Nanobody designs against an Acinetobacter DUF4102 domain-containing protein

Target, the Acinetobacter DUF4102 domain-containing protein (possibly a single domain of it): MPKVIISLSDSKIKSVISTHKKSLDRNIKLSDGGSLYLLLDKKDGVYWRFDYVRPITKKRATIAIGVYPAYSLAKARSKRNEFREQLTQNLDPQF

Starting nanobody, numbered sequentially along the chain: QVQLVESGGGLVQAGGSLKVSCAASGRTLSLSTMAWFRQAPGKEREFVSGINLFGTTNYADSVKGRFTISRDNTKNTVSLQMDSLKPEDTAVYYCAASDRIGFGPVPEEDVDYWGQGTQVTVSS

Computed backbone of the complex, before any changes:
Amino acid sequence: MPKVIISLSDSKIKSVISTHKKSLDRNIKLSDGGSLYLLLDKKDGVYWRFDYVRPITKKRATIAIGVYPAYSLAKARSKRNEFREQLTQNLDPQF
Amino acid sequence: QVQLVESGGGLVQAGGSLKVSCAASGRTLSLSTMAWFRQAPGKEREFVSGINLFGTTNYADSVKGRFTISRDNTKNTVSLQMDSLKPEDTAVYYCAASDRIGFGPVPEEDVDYWGQGTQVTVSS
Repeated sequence: MPKVIISLSDSKIKSVISTHKKSLDRNIKLSDGGSLYLLLDKKDGVYWRFDYVRPITKKRATIAIGVYPAYSLAKARSKRNEFREQLTQNLDPQF
Repeated sequence: QVQLVESGGGLVQAGGSLKVSCAASGRTLSLSTMAWFRQAPGKEREFVSGINLFGTTNYADSVKGRFTISRDNTKNTVSLQMDSLKPEDTAVYYCAASDRIGFGPVPEEDVDYWGQGTQVTVSS
């Protein structure tokens, strides 16, 4: 049988947000791949984040990209691609 | 305050079938990715199968076509149906849950909650 590969969509994001809102009992990280994810926090916040390893120090770091839905899925994906390109060039996106 | 409790392990002959189940208590795991890992004696714990909240499933190559993962969010349970069992499937099977939702296999470092495990033994 063919495998179905599924990625995020606005409908999936809205469904998760709606369910999370009923309890708000823990943080949920909803991945879109390539180190891009939504953080759904315990205070009903929904934030685009990008996790990476700094090129020189090798320490983990996180970029806060924007607030969903004002900062769209398409814009967040574009920012992820930009950050990943910078990292392949050994540039720190937060420098 | 999440507890995961596995059940259904036991002894089965090669070629047989067994179903292991995992019940969660404390909080609902409807938003979590649920998974099964296993650890054979003298080996590292390995991913077996996972299912996210959207119903997307993943299987280790060694179990594809033989094992089926399913979840029931109303009962807060996840199950693993294991068919065509082989002696190589002998292991302690661990229920796992992650609040990091993805579409691929679950890395062990992403697991937030572990069960205590249930023994599955497949005799020749």

All structures were computer models, and the effects on binding were predicted from them rather than measured.

Design 1. The change p.Asp99Thr was made in CDR3 of the starting nanobody, the initial template. Asp99 had formed a salt bridge with target Arg26, rested against Arg26 and Ile28, and hydrogen-bonded to Lys29 backbone to backbone. Predicted affinity was lower. Thr99 kept only the backbone bond, although binder Leu53 gained contact with target Val16. The short, branched threonine probably could not engage Arg26 as aspartate had.

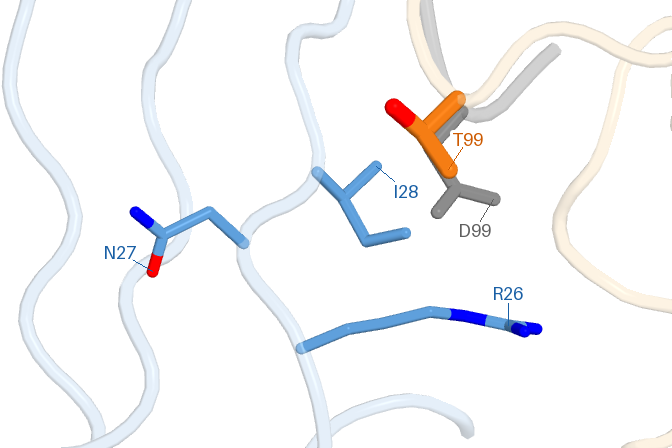
Close-up of p.Asp99Thr near target Arg26, Asn27 and Ile28, with the old side chain in gray, the new one in orange and target residues in blue. These views use one predicted model apiece and draw its polar contacts as dashes; the discussion ignores those that don't recur across predictions.

Design 2. In p.Asp99Asn, the same aspartate, salt-bridged to target Arg26, was replaced by its neutral amide. Computed binding went up, and this design became the template. Asn99 hydrogen-bonded to Arg26 and preserved the other contacts, while binder Arg100 gained a hydrogen bond to target Ser31. A polar group of the right shape apparently served here without a charge, and the neighboring bond may have contributed to the gain.

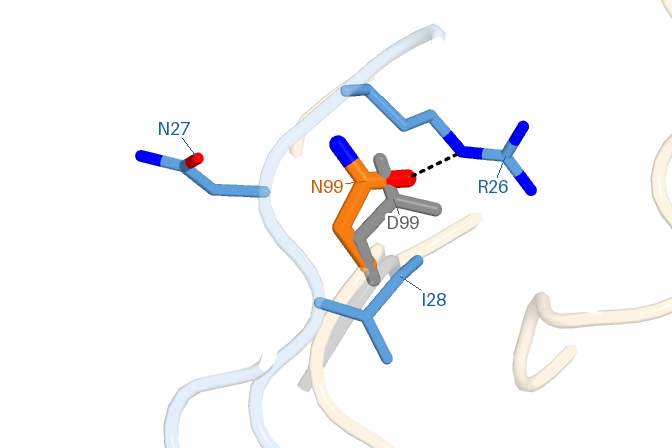
Close-up of p.Asp99Asn with target Arg26, Asn27 and Ile28.

Design 3. Binder Arg27, in CDR1, lay against target Asp25 and formed a salt bridge with it before the change p.Arg27Gly. The result was expected to be a weaker binder. Gly27 made no lasting contact with the target, and binder Asn99 slipped off target Ile28. Losing the charge pair with this target loop was the likeliest cause, though glycine may also have loosened CDR1.

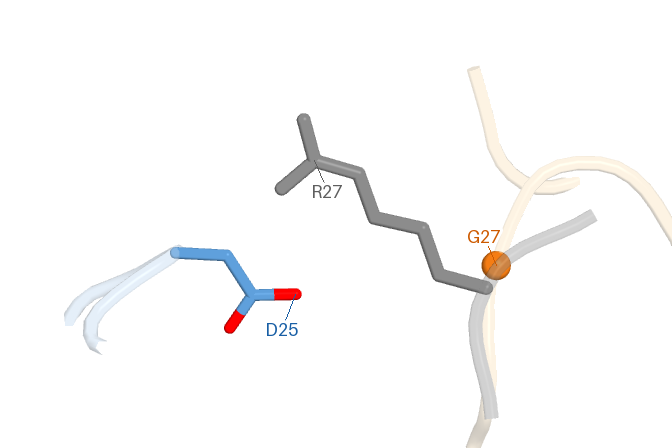
Close-up of p.Arg27Gly with target Asp25.

Design 4. The change p.Phe54Thr replaced a CDR2 ring that sat against Lys12 and Val16 on the target helix. Predicted affinity was much lower. The complex could not be modelled with confidence, so no contacts could be assigned to Thr54. A small polar residue presumably could not cover the nonpolar surface offered by the valine and the lysine's carbon chain.

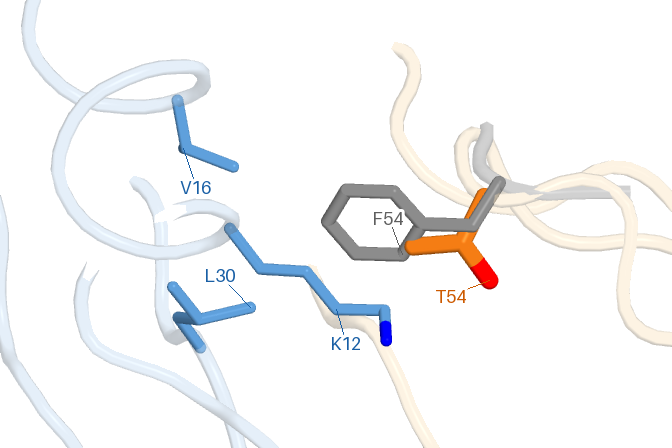
Close-up of p.Phe54Thr with target Lys12, Val16 and Leu30, the variant laid onto the earlier design's pose.

Design 5. With p.Arg100Gln, CDR3 exchanged an arginine that hydrogen-bonded to target Ser31 and lay along target Lys29, close to its like charge. Computed binding went down sharply. Gln100 still touched Lys29 but made no bond to Ser31. The arginine's reach and hydrogen bonding seemed to be worth more than any relief from charge repulsion.

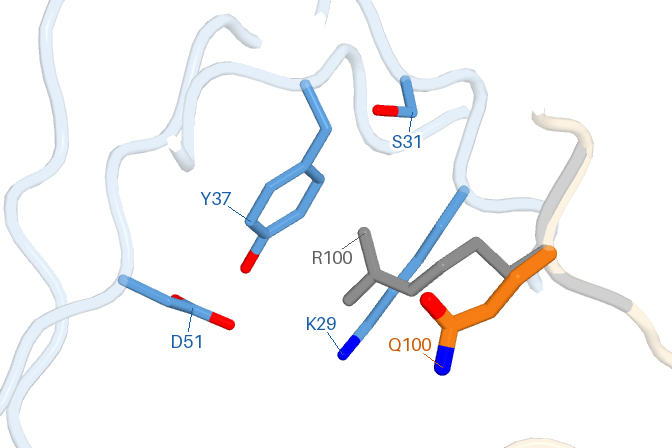
Close-up of p.Arg100Gln with target Lys29, Ser31, Tyr37 and Asp51.

Design 6. The change p.Phe54Tyr added a hydroxyl to the ring that contacted target Lys12 and Val16. This design was expected to be a far weaker binder. Tyr54 retained only Val16, and the nanobody shifted on the target. Binder Arg27 lost target Asp25 and binder Leu31 lost target Thr19. New contacts, from the binder's Leu29 backbone to target Arg26 and from its Arg100 to target Ser31 and Tyr37, did not compensate. The site may have had no room or partner for a hydroxyl.

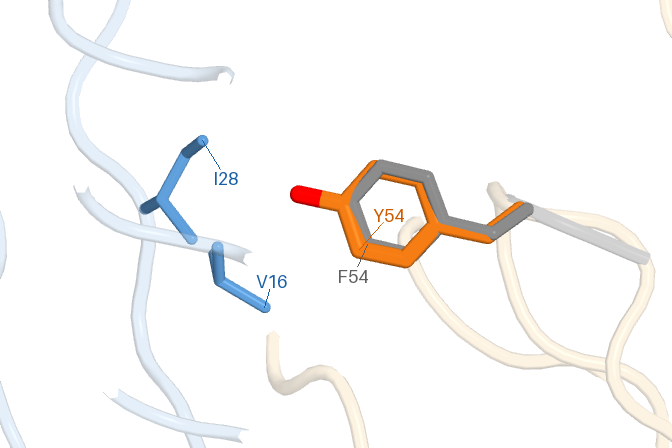
Close-up of p.Phe54Tyr with target Val16 and Ile28, the old binder laid onto the new pose.

Design 7. In CDR3, p.Phe103Ile altered a residue that spanned target Ile6, Ser7 and Leu8, in a loop, and Lys12 on the helix. Predicted affinity was markedly lower. Ile103 reached only Ile6. Hydrophobicity alone was apparently insufficient, and the broad, flat ring was probably needed to cover the patch.

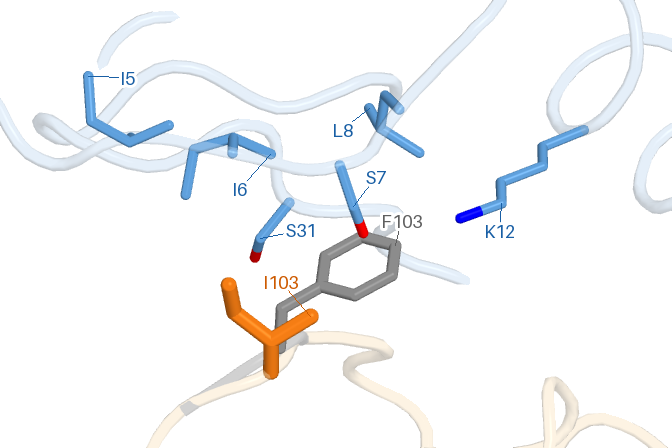
Close-up of p.Phe103Ile with target Ile5, Ile6, Ser7, Leu8, Lys12 and Ser31.

Design 8. The change p.Phe103Tyr put a hydroxyl on that same ring, which had contacted target Ile6, Ser7, Leu8 and Lys12. Computed binding went down, though less than with isoleucine. Tyr103 held on to Ile6 and Ser7 but lost Leu8 and Lys12. The ring likely preserved part of the fit, while the polar tip kept it from settling as phenylalanine had.

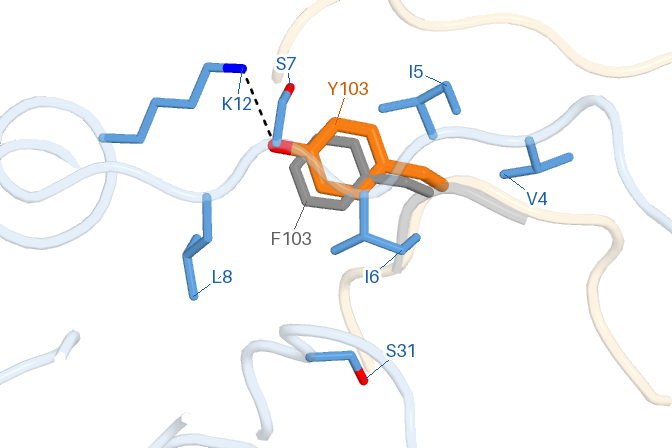
Close-up of p.Phe103Tyr with target Val4, Ile5, Ile6, Ser7, Leu8, Lys12 and Ser31.

Design 9. Next came p.Ile101Leu, in CDR3. Ile101 had nestled against target Ile28 and Leu30, with its backbone hydrogen-bonded to the backbone of Lys29 and Ser31 in the same strand. A much weaker binder was expected. Leu101 kept all those contacts, and the only one lost was the bond from binder Arg100 to target Ser31. The contacts did not fully explain so large a drop. Isoleucine's branch next to the backbone may have helped hold this segment in an extended shape.

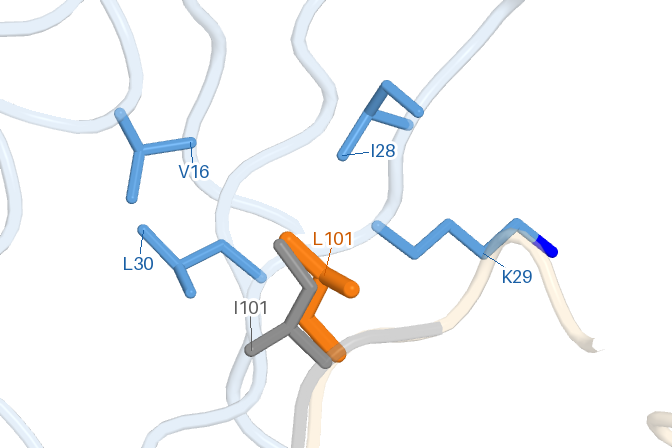
Close-up of p.Ile101Leu with target Val16, Ile28, Lys29 and Leu30.

Design 10. The template's Asn99, which hydrogen-bonded to target Arg26, touched Ile28 and paired with the Lys29 backbone, underwent p.Asn99Val. Predicted affinity was far lower. Val99 only grazed Lys29, and the binding pose moved. Binder Arg100 gained contact with target Ser31 and Tyr37, and binder Phe103 with target Val16, but CDR1 let go of target Asp25 and Thr19. Valine is branched like threonine and has no polar group, which probably left it a poor partner for Arg26.

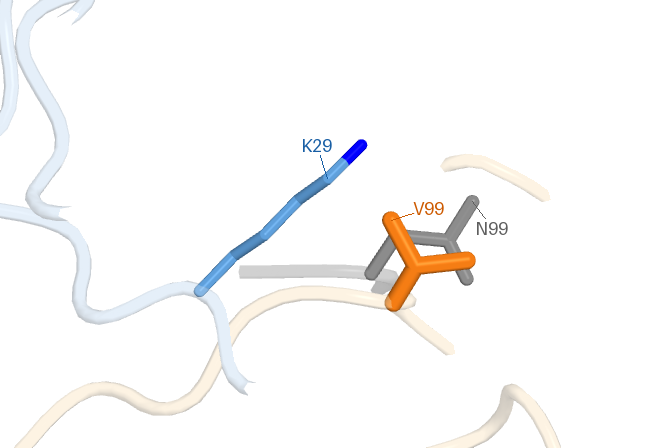
Close-up of p.Asn99Val with target Lys29, the old binder laid onto the new pose.

Design 11. The change p.Leu31Ile concerned a CDR1 leucine that bridged Thr19 and His20 on the target helix and Ile28 on the strand. Computed binding went down. Ile31 touched the same residues, so the contacts gave no explanation. The shifted branch may simply have fitted less snugly.

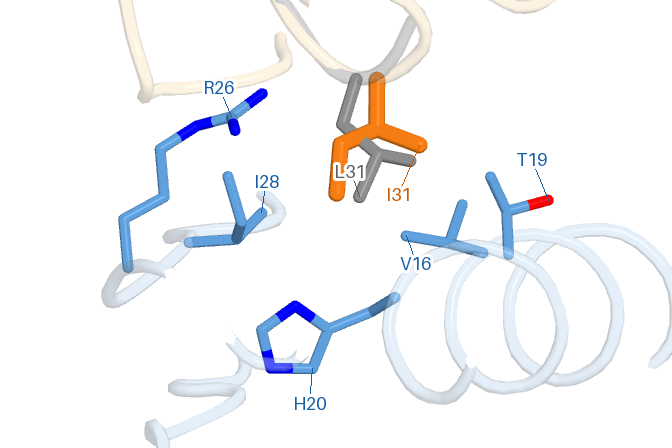
Close-up of p.Leu31Ile with target Val16, Thr19, His20, Arg26 and Ile28.

Design 12. In CDR2, p.Leu53Phe replaced a leucine that only brushed target Val16. This design was expected to be a stronger binder and became the template. Phe53 lay across Ser15, Val16 and Thr19 on the target helix, and binder Ile101 also gained contact with Val16. The larger ring probably covered helix surface that leucine had left exposed, extending the hydrophobic cluster around Val16.

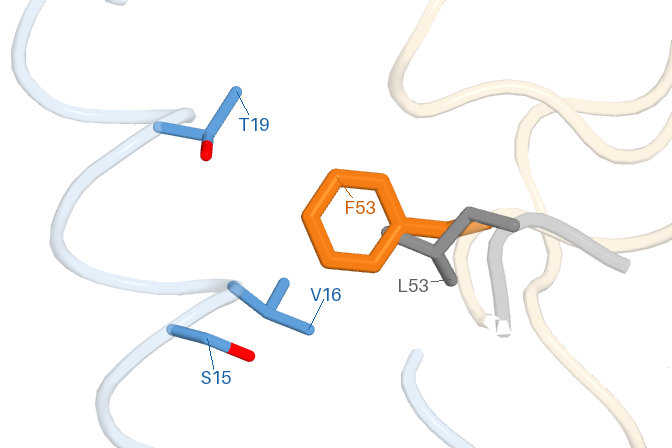
Close-up of p.Leu53Phe with target Ser15, Val16 and Thr19.

Design 13. The change p.Asn99Asp restored the original residue in the template carrying Phe53, where Asn99 touched and hydrogen-bonded to target Arg26 and paired with the Lys29 backbone. Predicted affinity was about the same, and the template kept Asn99. Asp99 formed the salt bridge with Arg26 again, touched Ile28 and retained the backbone bond. Either residue appeared to suit the site, so the earlier advantage of asparagine may have depended on the surrounding design.

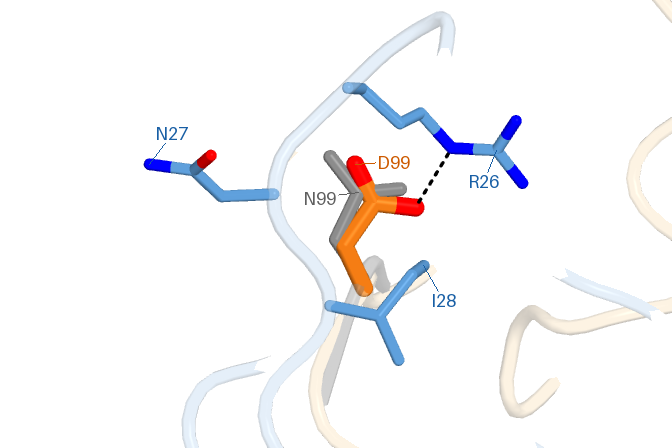
Close-up of p.Asn99Asp with target Arg26, Asn27 and Ile28.

Design 14. With p.Ser32Gly, CDR1 gave up the side chain of a serine that hydrogen-bonded to target Arg26. Computed binding was essentially unchanged, and the change was not carried forward. Gly32 had no persistent target contact, but the backbone of binder Leu31 gained a hydrogen bond to Arg26, which may have made up for the loss.

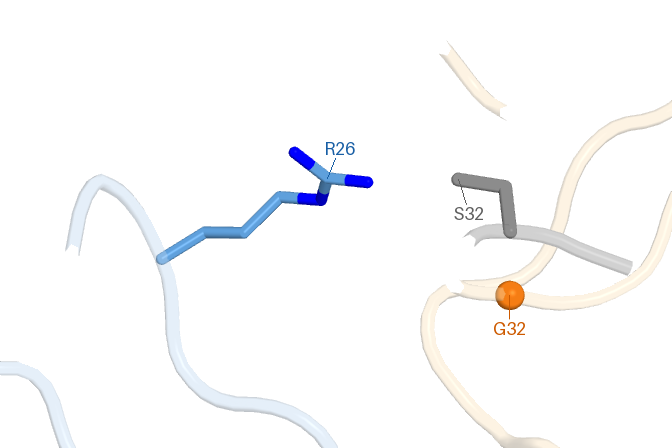
Close-up of p.Ser32Gly with target Arg26.

Design 15. The change p.Asn99Arg placed a long, basic side chain where asparagine had hydrogen-bonded to target Arg26 and paired with the Lys29 backbone. Predicted affinity was lower. Arg99 kept the backbone bond and still lay against Arg26, but no longer hydrogen-bonded to it. Arginine's side chain donates hydrogen bonds rather than accepting them, and its positive charge was probably also unwelcome beside Arg26.

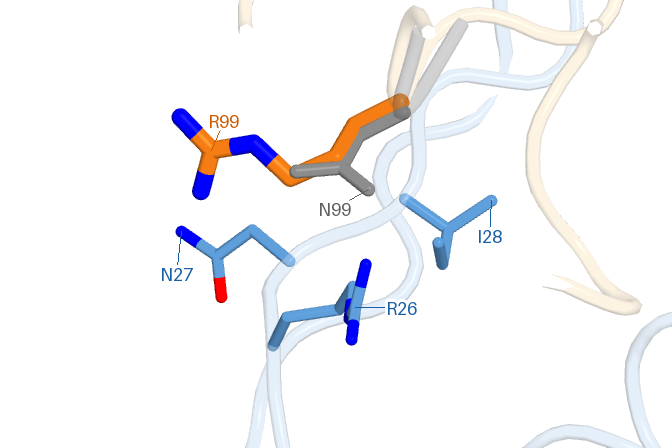
Close-up of p.Asn99Arg with target Arg26, Asn27 and Ile28.

Design 16. In p.Phe54Met, a flexible nonpolar chain replaced the ring that contacted target Lys12, Val16 and Leu30 in this template. Computed binding went down steeply. Met54 made only glancing contact with Val16 and Thr19, and the nanobody was repositioned. Binder Phe53 reached target Ile28, binder Phe103 reached target Leu30, and binder Arg100 formed a salt bridge with target Asp51. Binder Arg27 moved away from the like charge of target Arg26, but binder Leu31 lost target Thr19 and His20. Together with threonine and tyrosine, this suggested that a rigid, wholly nonpolar ring at position 54 anchored the pose.

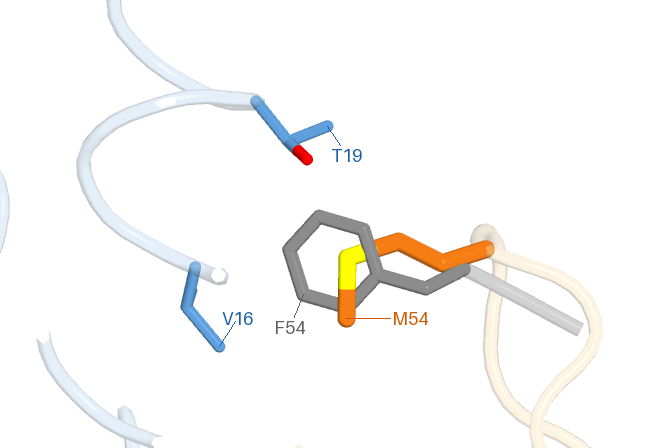
Close-up of p.Phe54Met with target Val16 and Thr19, the old binder laid onto the new pose.

The best design overall was design 12, carrying p.Leu53Phe/p.Asp99Asn. Its predicted affinity was much higher than that of the starting nanobody, and its interface was modelled with confidence.

Final nanobody: QVQLVESGGGLVQAGGSLKVSCAASGRTLSLSTMAWFRQAPGKEREFVSGINFFGTTNYADSVKGRFTISRDNTKNTVSLQMDSLKPEDTAVYYCAASNRIGFGPVPEEDVDYWGQGTQVTVSS

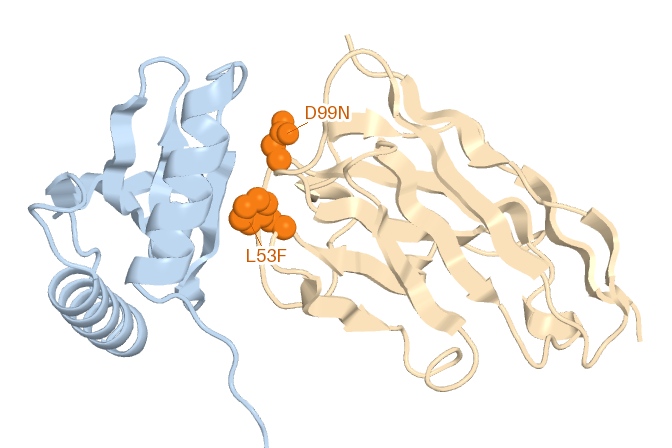
The whole final complex, with the target in pale blue, the binder in pale orange and the side chains that differ from the start as orange spheres.

Against this target, the predictions favored closely fitted nonpolar side chains over the helix, strand and adjoining loop. Phenylalanine was preferred at binder position 53, over target Ser15, Val16 and Thr19; at 54, against Lys12, Val16 and Leu30; and at 103, across Ile6 to Leu8 and Lys12. Binder Leu31 suited target Thr19, His20 and Ile28, while binder Ile101 suited target Val16, Ile28 and Leu30 and paired its backbone with the strand.

Among the polar contacts, the predictions favored binder Arg27 for target Asp25, binder Arg100 for target Ser31, and a compact hydrogen-bond acceptor, asparagine or aspartate, at binder position 99 for target Arg26. Binder position 32 tolerated either serine or glycine. The predictions argued against threonine, valine or arginine at 99, against shortening the arginines at 27 and 100, and against non-aromatic residues at 54 or 103. They also disfavored seemingly conservative changes, namely tyrosine for either of those phenylalanines and swaps between leucine and isoleucine at 31 or 101.